# Editing a nanobody against a Collinsella HPr domain-containing protein

Our target was an HPr domain-containing protein from Collinsella.

Target sequence: MITISHVILSPQGLHARPIAQLCRCALDHASAIAVATRGNEADARDMVALMGLDARAGDELIITVEGPDEEPCAAAVRELCATAL

Starting nanobody, numbered sequentially along the chain: EVQLVESGGGTVQPGGSLRLSCEVSGTGFDIDVMGWDRQAPGKQRELVATILTDGYGFYADSVKGRFAISRDKDKNTVYLEMNNLKPEDTAVYYCDVHYEDWRTGEYIHSWGQGTQVTVSS

The two are predicted to dock like this:
């Protein structure tokens, strides 16, 4: 299990574009990706739930990646956080 | 500027089907995500379904297995096929679009005017 902590820098927060990228990442890997913030959690394969997190600039995302391909999956998630969040 | 035109709403009996469509027109934007929301009387608007640019759809739990979202990439048109409709599906259904405006670089969320769906015996 790999845990990633990221503070959102994008002024739009966790908006539809990075959410779509997270969903694509989750669909392309065997590992489970969970995104948590402010006491709520969503599976990254559930775009409706990710939209419902309503995470904003300055919020900390705790992202857990667990599965047979967790290392390349987590690397993709880290790059997404650095470039889009 | 982006324009959204919904159609396909109406009144059906429980168990019936409807197909909603939404044409997204205008220039100077890239669509990130398209979808459908609904708002029943006295309730908050809720996201019903969304679709990625490659056609992969996501659904609220309340509609999974009954609704199917699809899109026509050439026309920027999104569809919602609603089957086995129930009285609790009664709501105004809104097409929604998340897009990037080329001129400003802004990410914008827009809704149409809505189309009424009524399920009653």
């Amino acid at each position: 299990m790999i845990t990633i902590s990221h503070v959102i820098l994008s002024p739009q927060g966790l908006h539809a574009r990075p959410i779509a990228q997270l969903c694509r990442c989750a669909l392309d890997h065997a590992s489970a990706i969970a995104v948590a913030t402010r006491g709520n959690e969503a599976d990254a394969r559930d775009m409706v739930a990710l939209m419902g997190l309503d995470a904003r600039a300055g919020d900390e995302l705790i992202i857990t990646v667990e599965g047979p391909d967790e290392e390349p999956c987590a690397a993709a998630v880290r790059e997404l956080c650095a470039t889009a969040l | 500027e982006v324009q959204l035109v919904e159609s396909g709403g109406g009144t059906v009996q429980p168990g019936g089907s409807l197909r909603l469509s939404c044409e997204v027109s205008g220039t100077g934007f890239d669509i990130d995500v398209m979808g459908w929301d609904r708002q029943a009387p006295g309730k908050q608007r809720e996201l019903v379904a969304t679709i990625l640019t490659d056609g992969y759809g996501f659904y609220a739990d309340s509609v999974k297995g009954r609704f199917a979202i699809s899109r026509d990439k050439d026309k920027n048109t999104v569809y919602l096929e609603m089957n086995n409709l129930k009285p609790e599906d009664t709501a105004v259904y809104y097409c929604d679009v998340h897009y990037e405006d080329w001129r400003t670089g802004e990410y914008i969320h827009s809704w149409g005017q809505g189309t009424q769906v009524t399920v009653s015996s």

Every structure and binding outcome here comes from prediction, and none from measurement.

## The loops facing the target's A16 to A20

We began with V33L in the binder's CDR1, where valine lay against target A16 and M47. The V33L variant was predicted to bind worse. It could not be placed reliably on the target, perhaps because leucine overfilled a snug space. The starting design remained the parent sequence, our best so far.

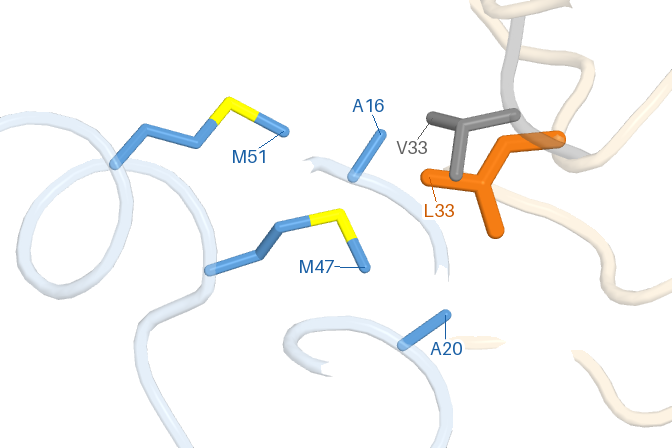
V33L near target A16, A20, M47 and M51, with the old side chain gray, the new one orange and target residues blue. Here and below, any dashes link polar atoms that lie close in one sampled model; the text follows the consensus of the predictions, so the two can differ.

Next came H98W and Y107D in CDR3. The histidine touched target A16 and M51, while the tyrosine met target Q12, H15 and R17, hydrogen-bonding to the arginine. With both edits, the modelled complex formed far more readily, and this became the parent sequence. Binder W98 kept histidine's partners, while D107 hydrogen-bonded to target Q12 and H15 and formed a salt bridge with R17. A broader nonpolar ring and a complementary charge could each have helped, but we cannot divide the credit.

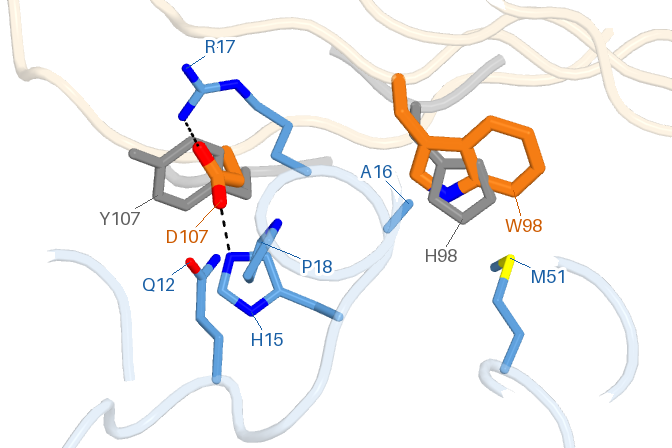
H98W and Y107D with target Q12, H15, A16, R17 and M51.

L52Y changed a CDR2 leucine resting on target A20. Against the parent sequence, it sharply lowered predicted affinity. No dependable pose emerged, suggesting too little room for a ring beside that helix.

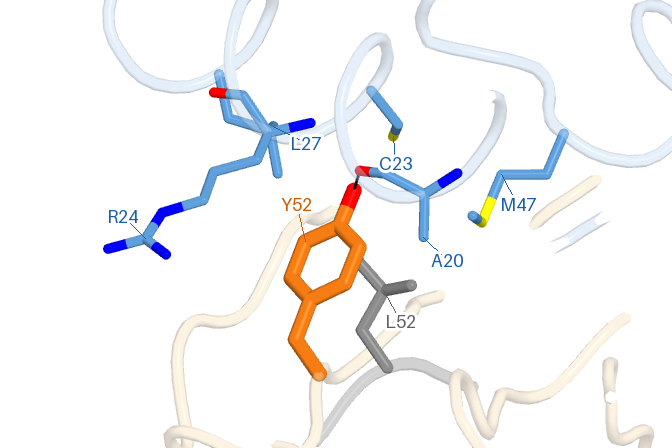
L52Y among target A20, C23, R24, L27 and M47.

E100Y replaced a CDR3 glutamate that made a salt bridge with target R17. Due to this edit, the computed interaction was badly undermined. The pose became uncertain, and losing the negative charge was a likely cause.

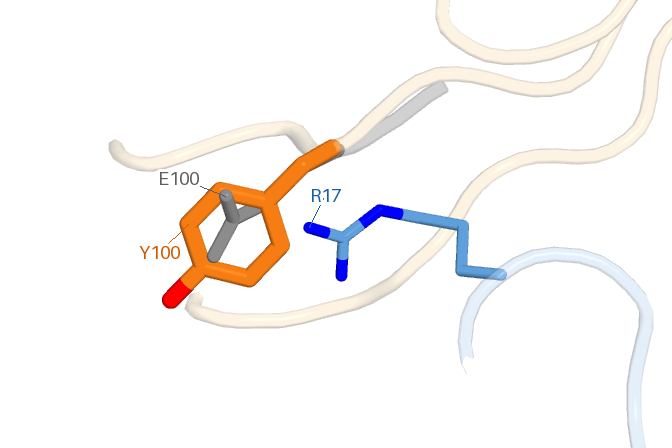
E100Y, laid onto the parent pose, beside target R17.

## Along CDR2

T53R altered a binder threonine with no consistent target contact. The variant was predicted to bind worse. The arginine found no steady partner either, so contacts did not explain the loss, although positive charge may be unwelcome near the target's arginines.

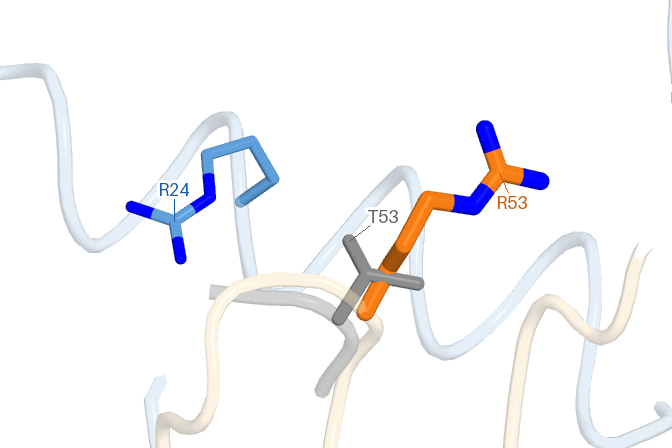
T53R near target R24.

Y56N replaced the binder tyrosine lying against target L27. With this edit, the modelled complex formed less readily. Asparagine only grazed target R24, and the binder shifted, its V33 leaving target M47 and its framework L47 leaving target V48. The ring had probably helped hold the orientation.

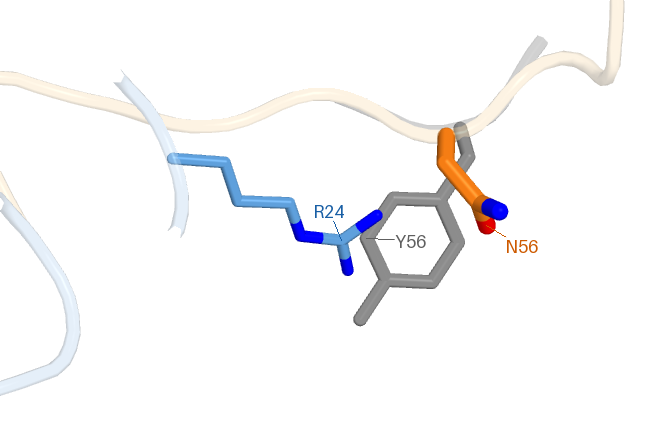
Y56N near target R24, with the old binder laid onto the new pose.

T53Y returned to the binder threonine that lacked a steady partner. It kept predicted affinity near baseline, and the parent sequence stood. Tyrosine made no lasting contact either, so bulk here seemed tolerated but unrewarded.

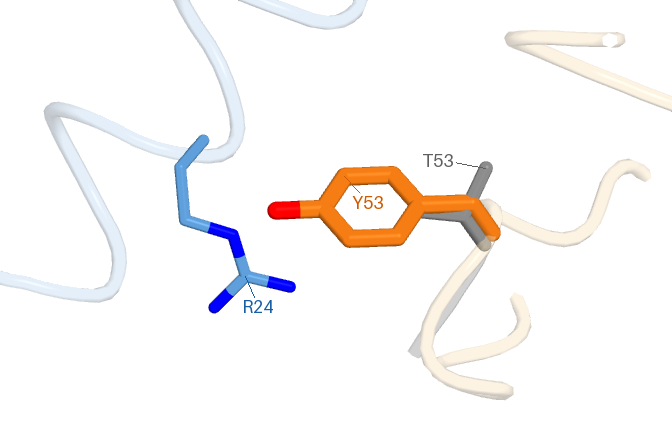
T53Y near target R24.

T50G removed a binder side chain that only brushed target M47 and V48. The computed interaction was greatly weakened. Glycine made no steady contact, binder L47 lost target M51, and binder F58 lost target C23 and R45. Position 50 may have supported its neighbours, a job that flexible glycine would do poorly.

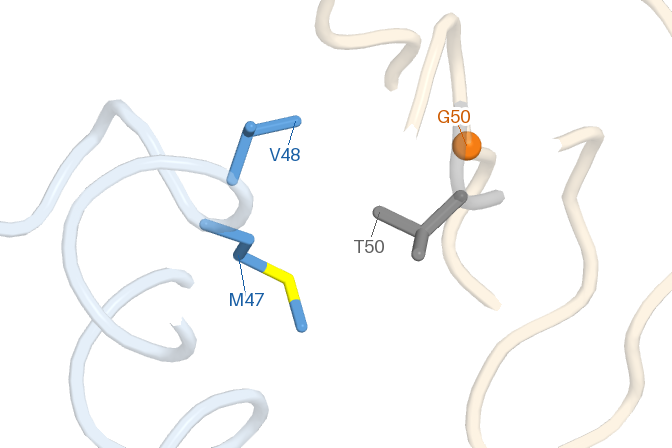
T50G beside target M47 and V48.

Then we paired T53D with Y59F. The binder's threonine had no regular partner, and its tyrosine skimmed target D46 and V48. This variant was predicted to bind far worse. Binder D53 formed a salt bridge with target R17 and F59 grazed target L27, in a shifted pose that gave up contacts with target M47 and V48. The new charge may have pulled the binder out of place, but the lost hydroxyl could also have mattered.

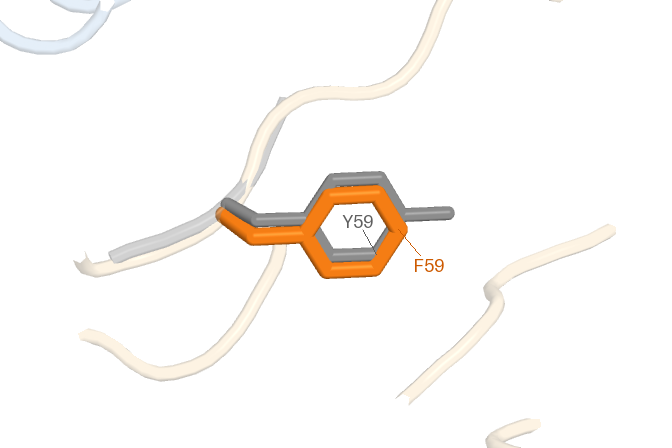
Y59F, with the old binder laid onto the new pose and no target residue close enough to draw.

## Around the target's arginines and M47

D32Y exchanged a CDR1 aspartate that was salt-bridged to target R17. With this edit, the modelled complex formed more readily, giving us a new parent sequence. Tyrosine lay against target A16 and R17, and binder L52 gained contact with target M47. Since binder E100 and D107 already paired with that arginine, an aromatic face probably offered more than another acid.

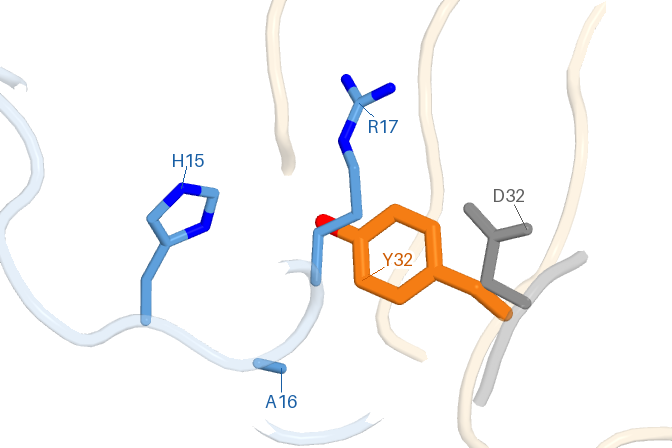
D32Y beside target H15, A16 and R17.

F58Y added a hydroxyl to the CDR2 ring nestled among target C23, R45, D46 and M47. Relative to the parent sequence, predicted affinity fell steeply. Tyrosine kept the same partners, so the contacts gave no explanation. One possibility is that the hydroxyl was buried without a hydrogen bond.

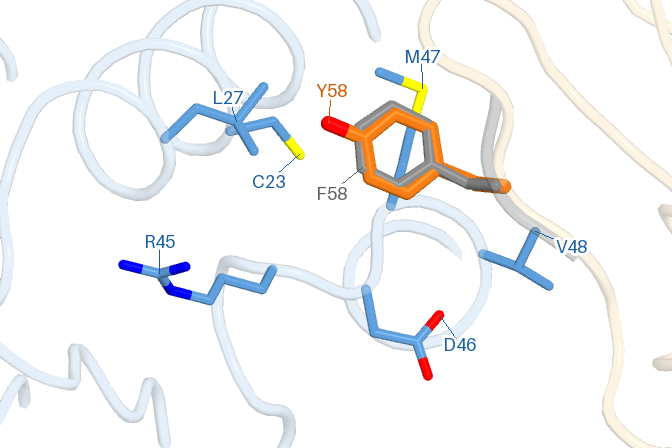
F58Y among target C23, R45, D46 and M47.

D54N neutralized the CDR2 aspartate paired with target R24. Due to this edit, the computed interaction was undermined. The salt bridge dwindled to a glancing touch, and because the two side chains are so alike in shape, charge was probably what counted.

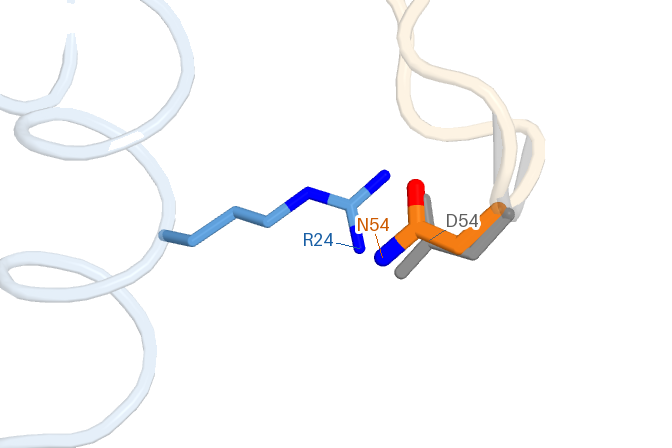
D54N beside target R24.

V33Y and F58I came together, changing the binder valine on target M47 and the ring among target C23, R45, D46 and M47. The variant was predicted to bind far worse. It had no trustworthy pose, and either crowding at binder position 33 or poor filling at 58 could have been responsible.

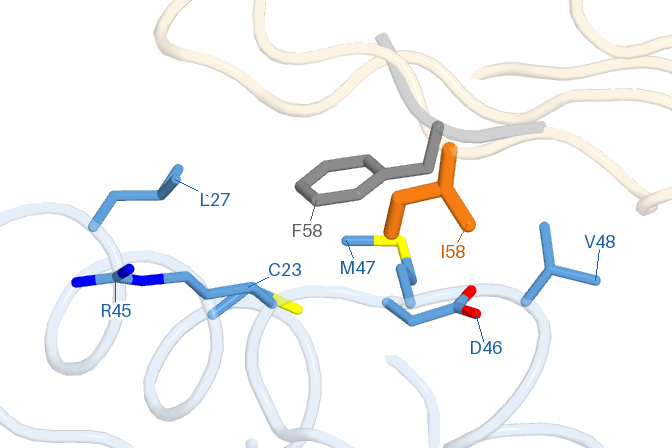
F58I, laid onto the parent pose, among target C23, R45, D46 and M47.

F58V changed that same binder ring on its own. With valine there, the modelled complex formed much less readily. It touched target D46, M47 and V48 but no longer reached C23 or R45. Binder Y56 picked up those contacts, apparently without making up for the missing ring.

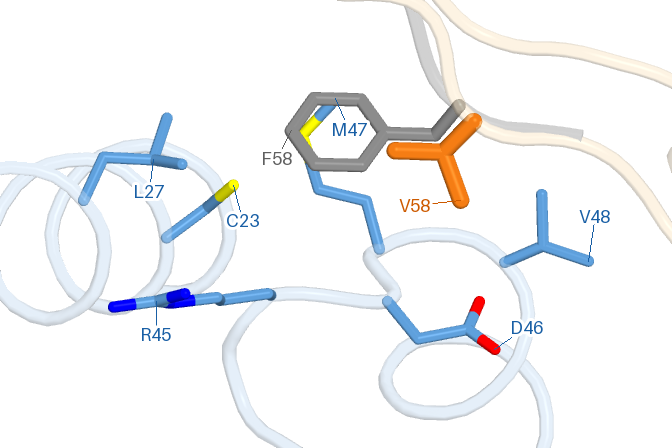
F58V among target C23, R45, D46, M47 and V48.

D107I replaced the CDR3 aspartate that hydrogen-bonded to target Q12, touched H15 and paired with R17. It lowered predicted affinity far below baseline. No reliable pose was found, plausibly because isoleucine offered this polar patch neither charge nor side-chain hydrogen bonds.

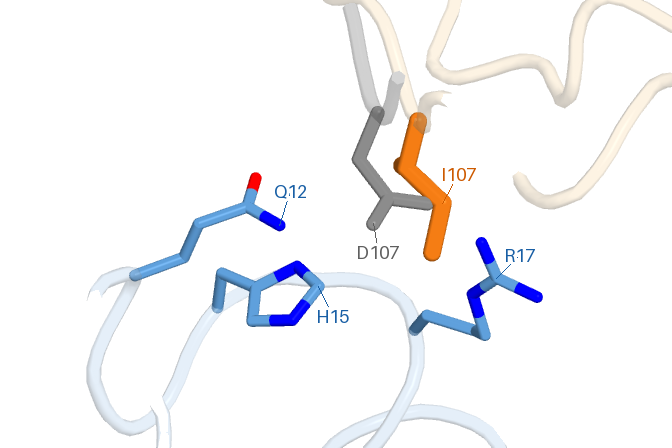
D107I, laid onto the parent pose, near target Q12, H15 and R17.

## The flanks of CDR2 and the CDR3 loop

Y59I changed the binder tyrosine that lightly touched target D46 and V48. The computed interaction was severely undermined. Isoleucine still brushed target V48, and so small a contact change did not account for the result. The tyrosine may have helped support the nanobody's own structure.

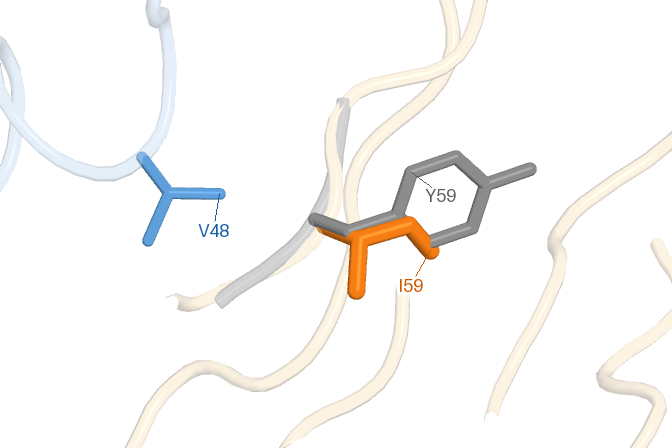
Y59I near target V48.

Y56G and F58I removed the binder rings resting on target L27 and on the patch from C23 to M47 in space. This variant was predicted to bind far worse. Its placement was uncertain, consistent with earlier losses at each position, though neither edit can be blamed alone.

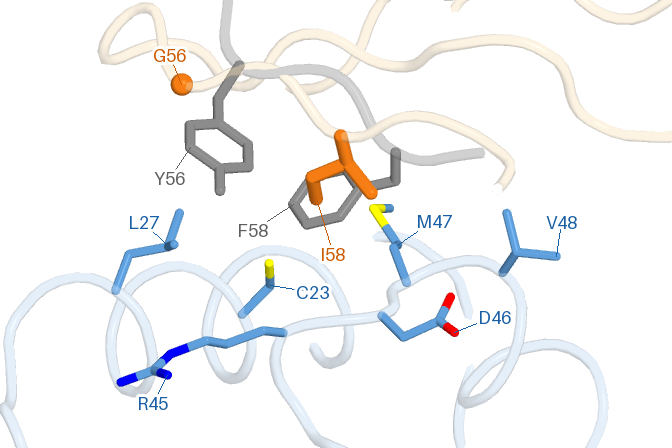
Y56G and F58I with target C23, L27, R45, D46 and M47.

T50P changed the binder threonine that by now rested on target M47. With proline there, the modelled complex formed more readily, and this became the parent sequence. Proline contacted both target M47 and V48. Its compact nonpolar ring probably suited them, and may have supplied the rigidity that glycine lacked.

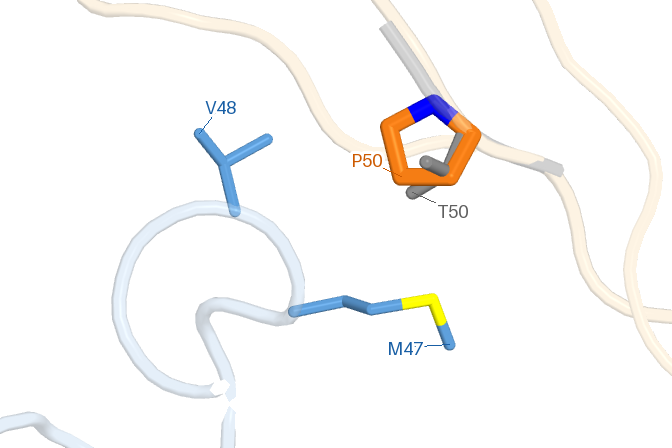
T50P beside target M47 and V48.

G105D put an acid in place of a CDR3 glycine that grazed target R17. Predicted affinity stayed about level, and the parent sequence was kept. The aspartate made no steady contact, so being near an arginine was apparently not enough.

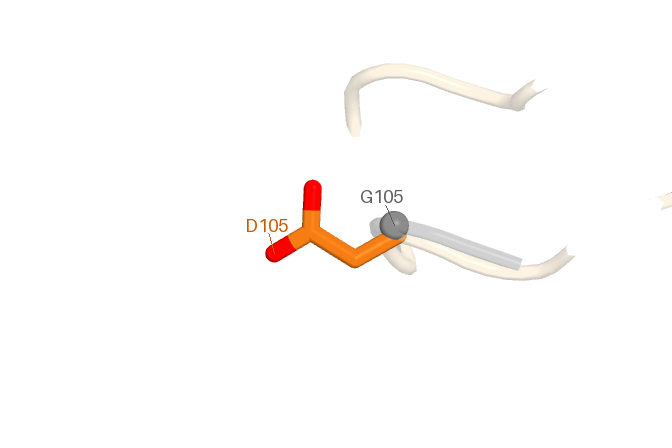
G105D, with no target residue close enough to draw.

## The whole interface

The best design carried D32Y, T50P, H98W and Y107D. It had a confidently modelled interface and was predicted to bind far better than the starting nanobody.

Final sequence: EVQLVESGGGTVQPGGSLRLSCEVSGTGFDIYVMGWDRQAPGKQRELVAPILTDGYGFYADSVKGRFAISRDKDKNTVYLEMNNLKPEDTAVYYCDVWYEDWRTGEDIHSWGQGTQVTVSS

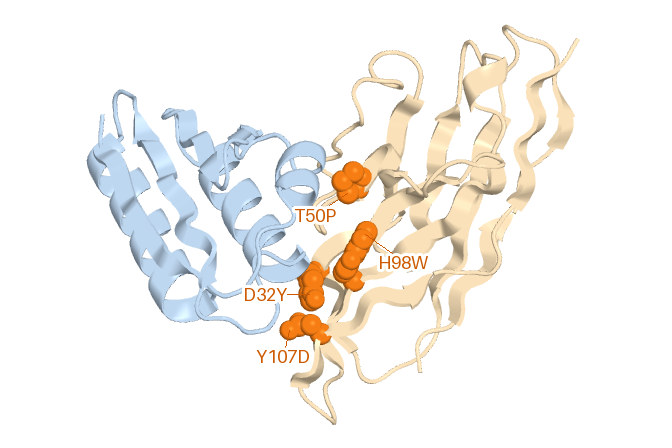
The final complex, with the target pale blue, the binder pale orange and the changed side chains as orange spheres.

So what did this target want? At its arginines, the predictions favored well-placed acids: binder E100 and D107 for target R17, and binder D54 for target R24. With those present, they preferred tyrosine at binder position 32, against target A16 and R17.

On the target's nonpolar surface around A16, A20, M47, V48 and M51, they favored a close fit from binder V33, L47, P50, L52 and W98, although L47 was never varied and W98 was never tested alone. They also favored aromatic rings in CDR2, with Y56 on target L27, F58 between target C23 and M47, and Y59 at the edge.

The predictions argued against enlarging binder residue 33 or 52, placing glycine at 50, shrinking the rings at 56, 58 or 59, adding a hydroxyl at 58, putting arginine at 53, or removing the charge at 54, 100 or 107.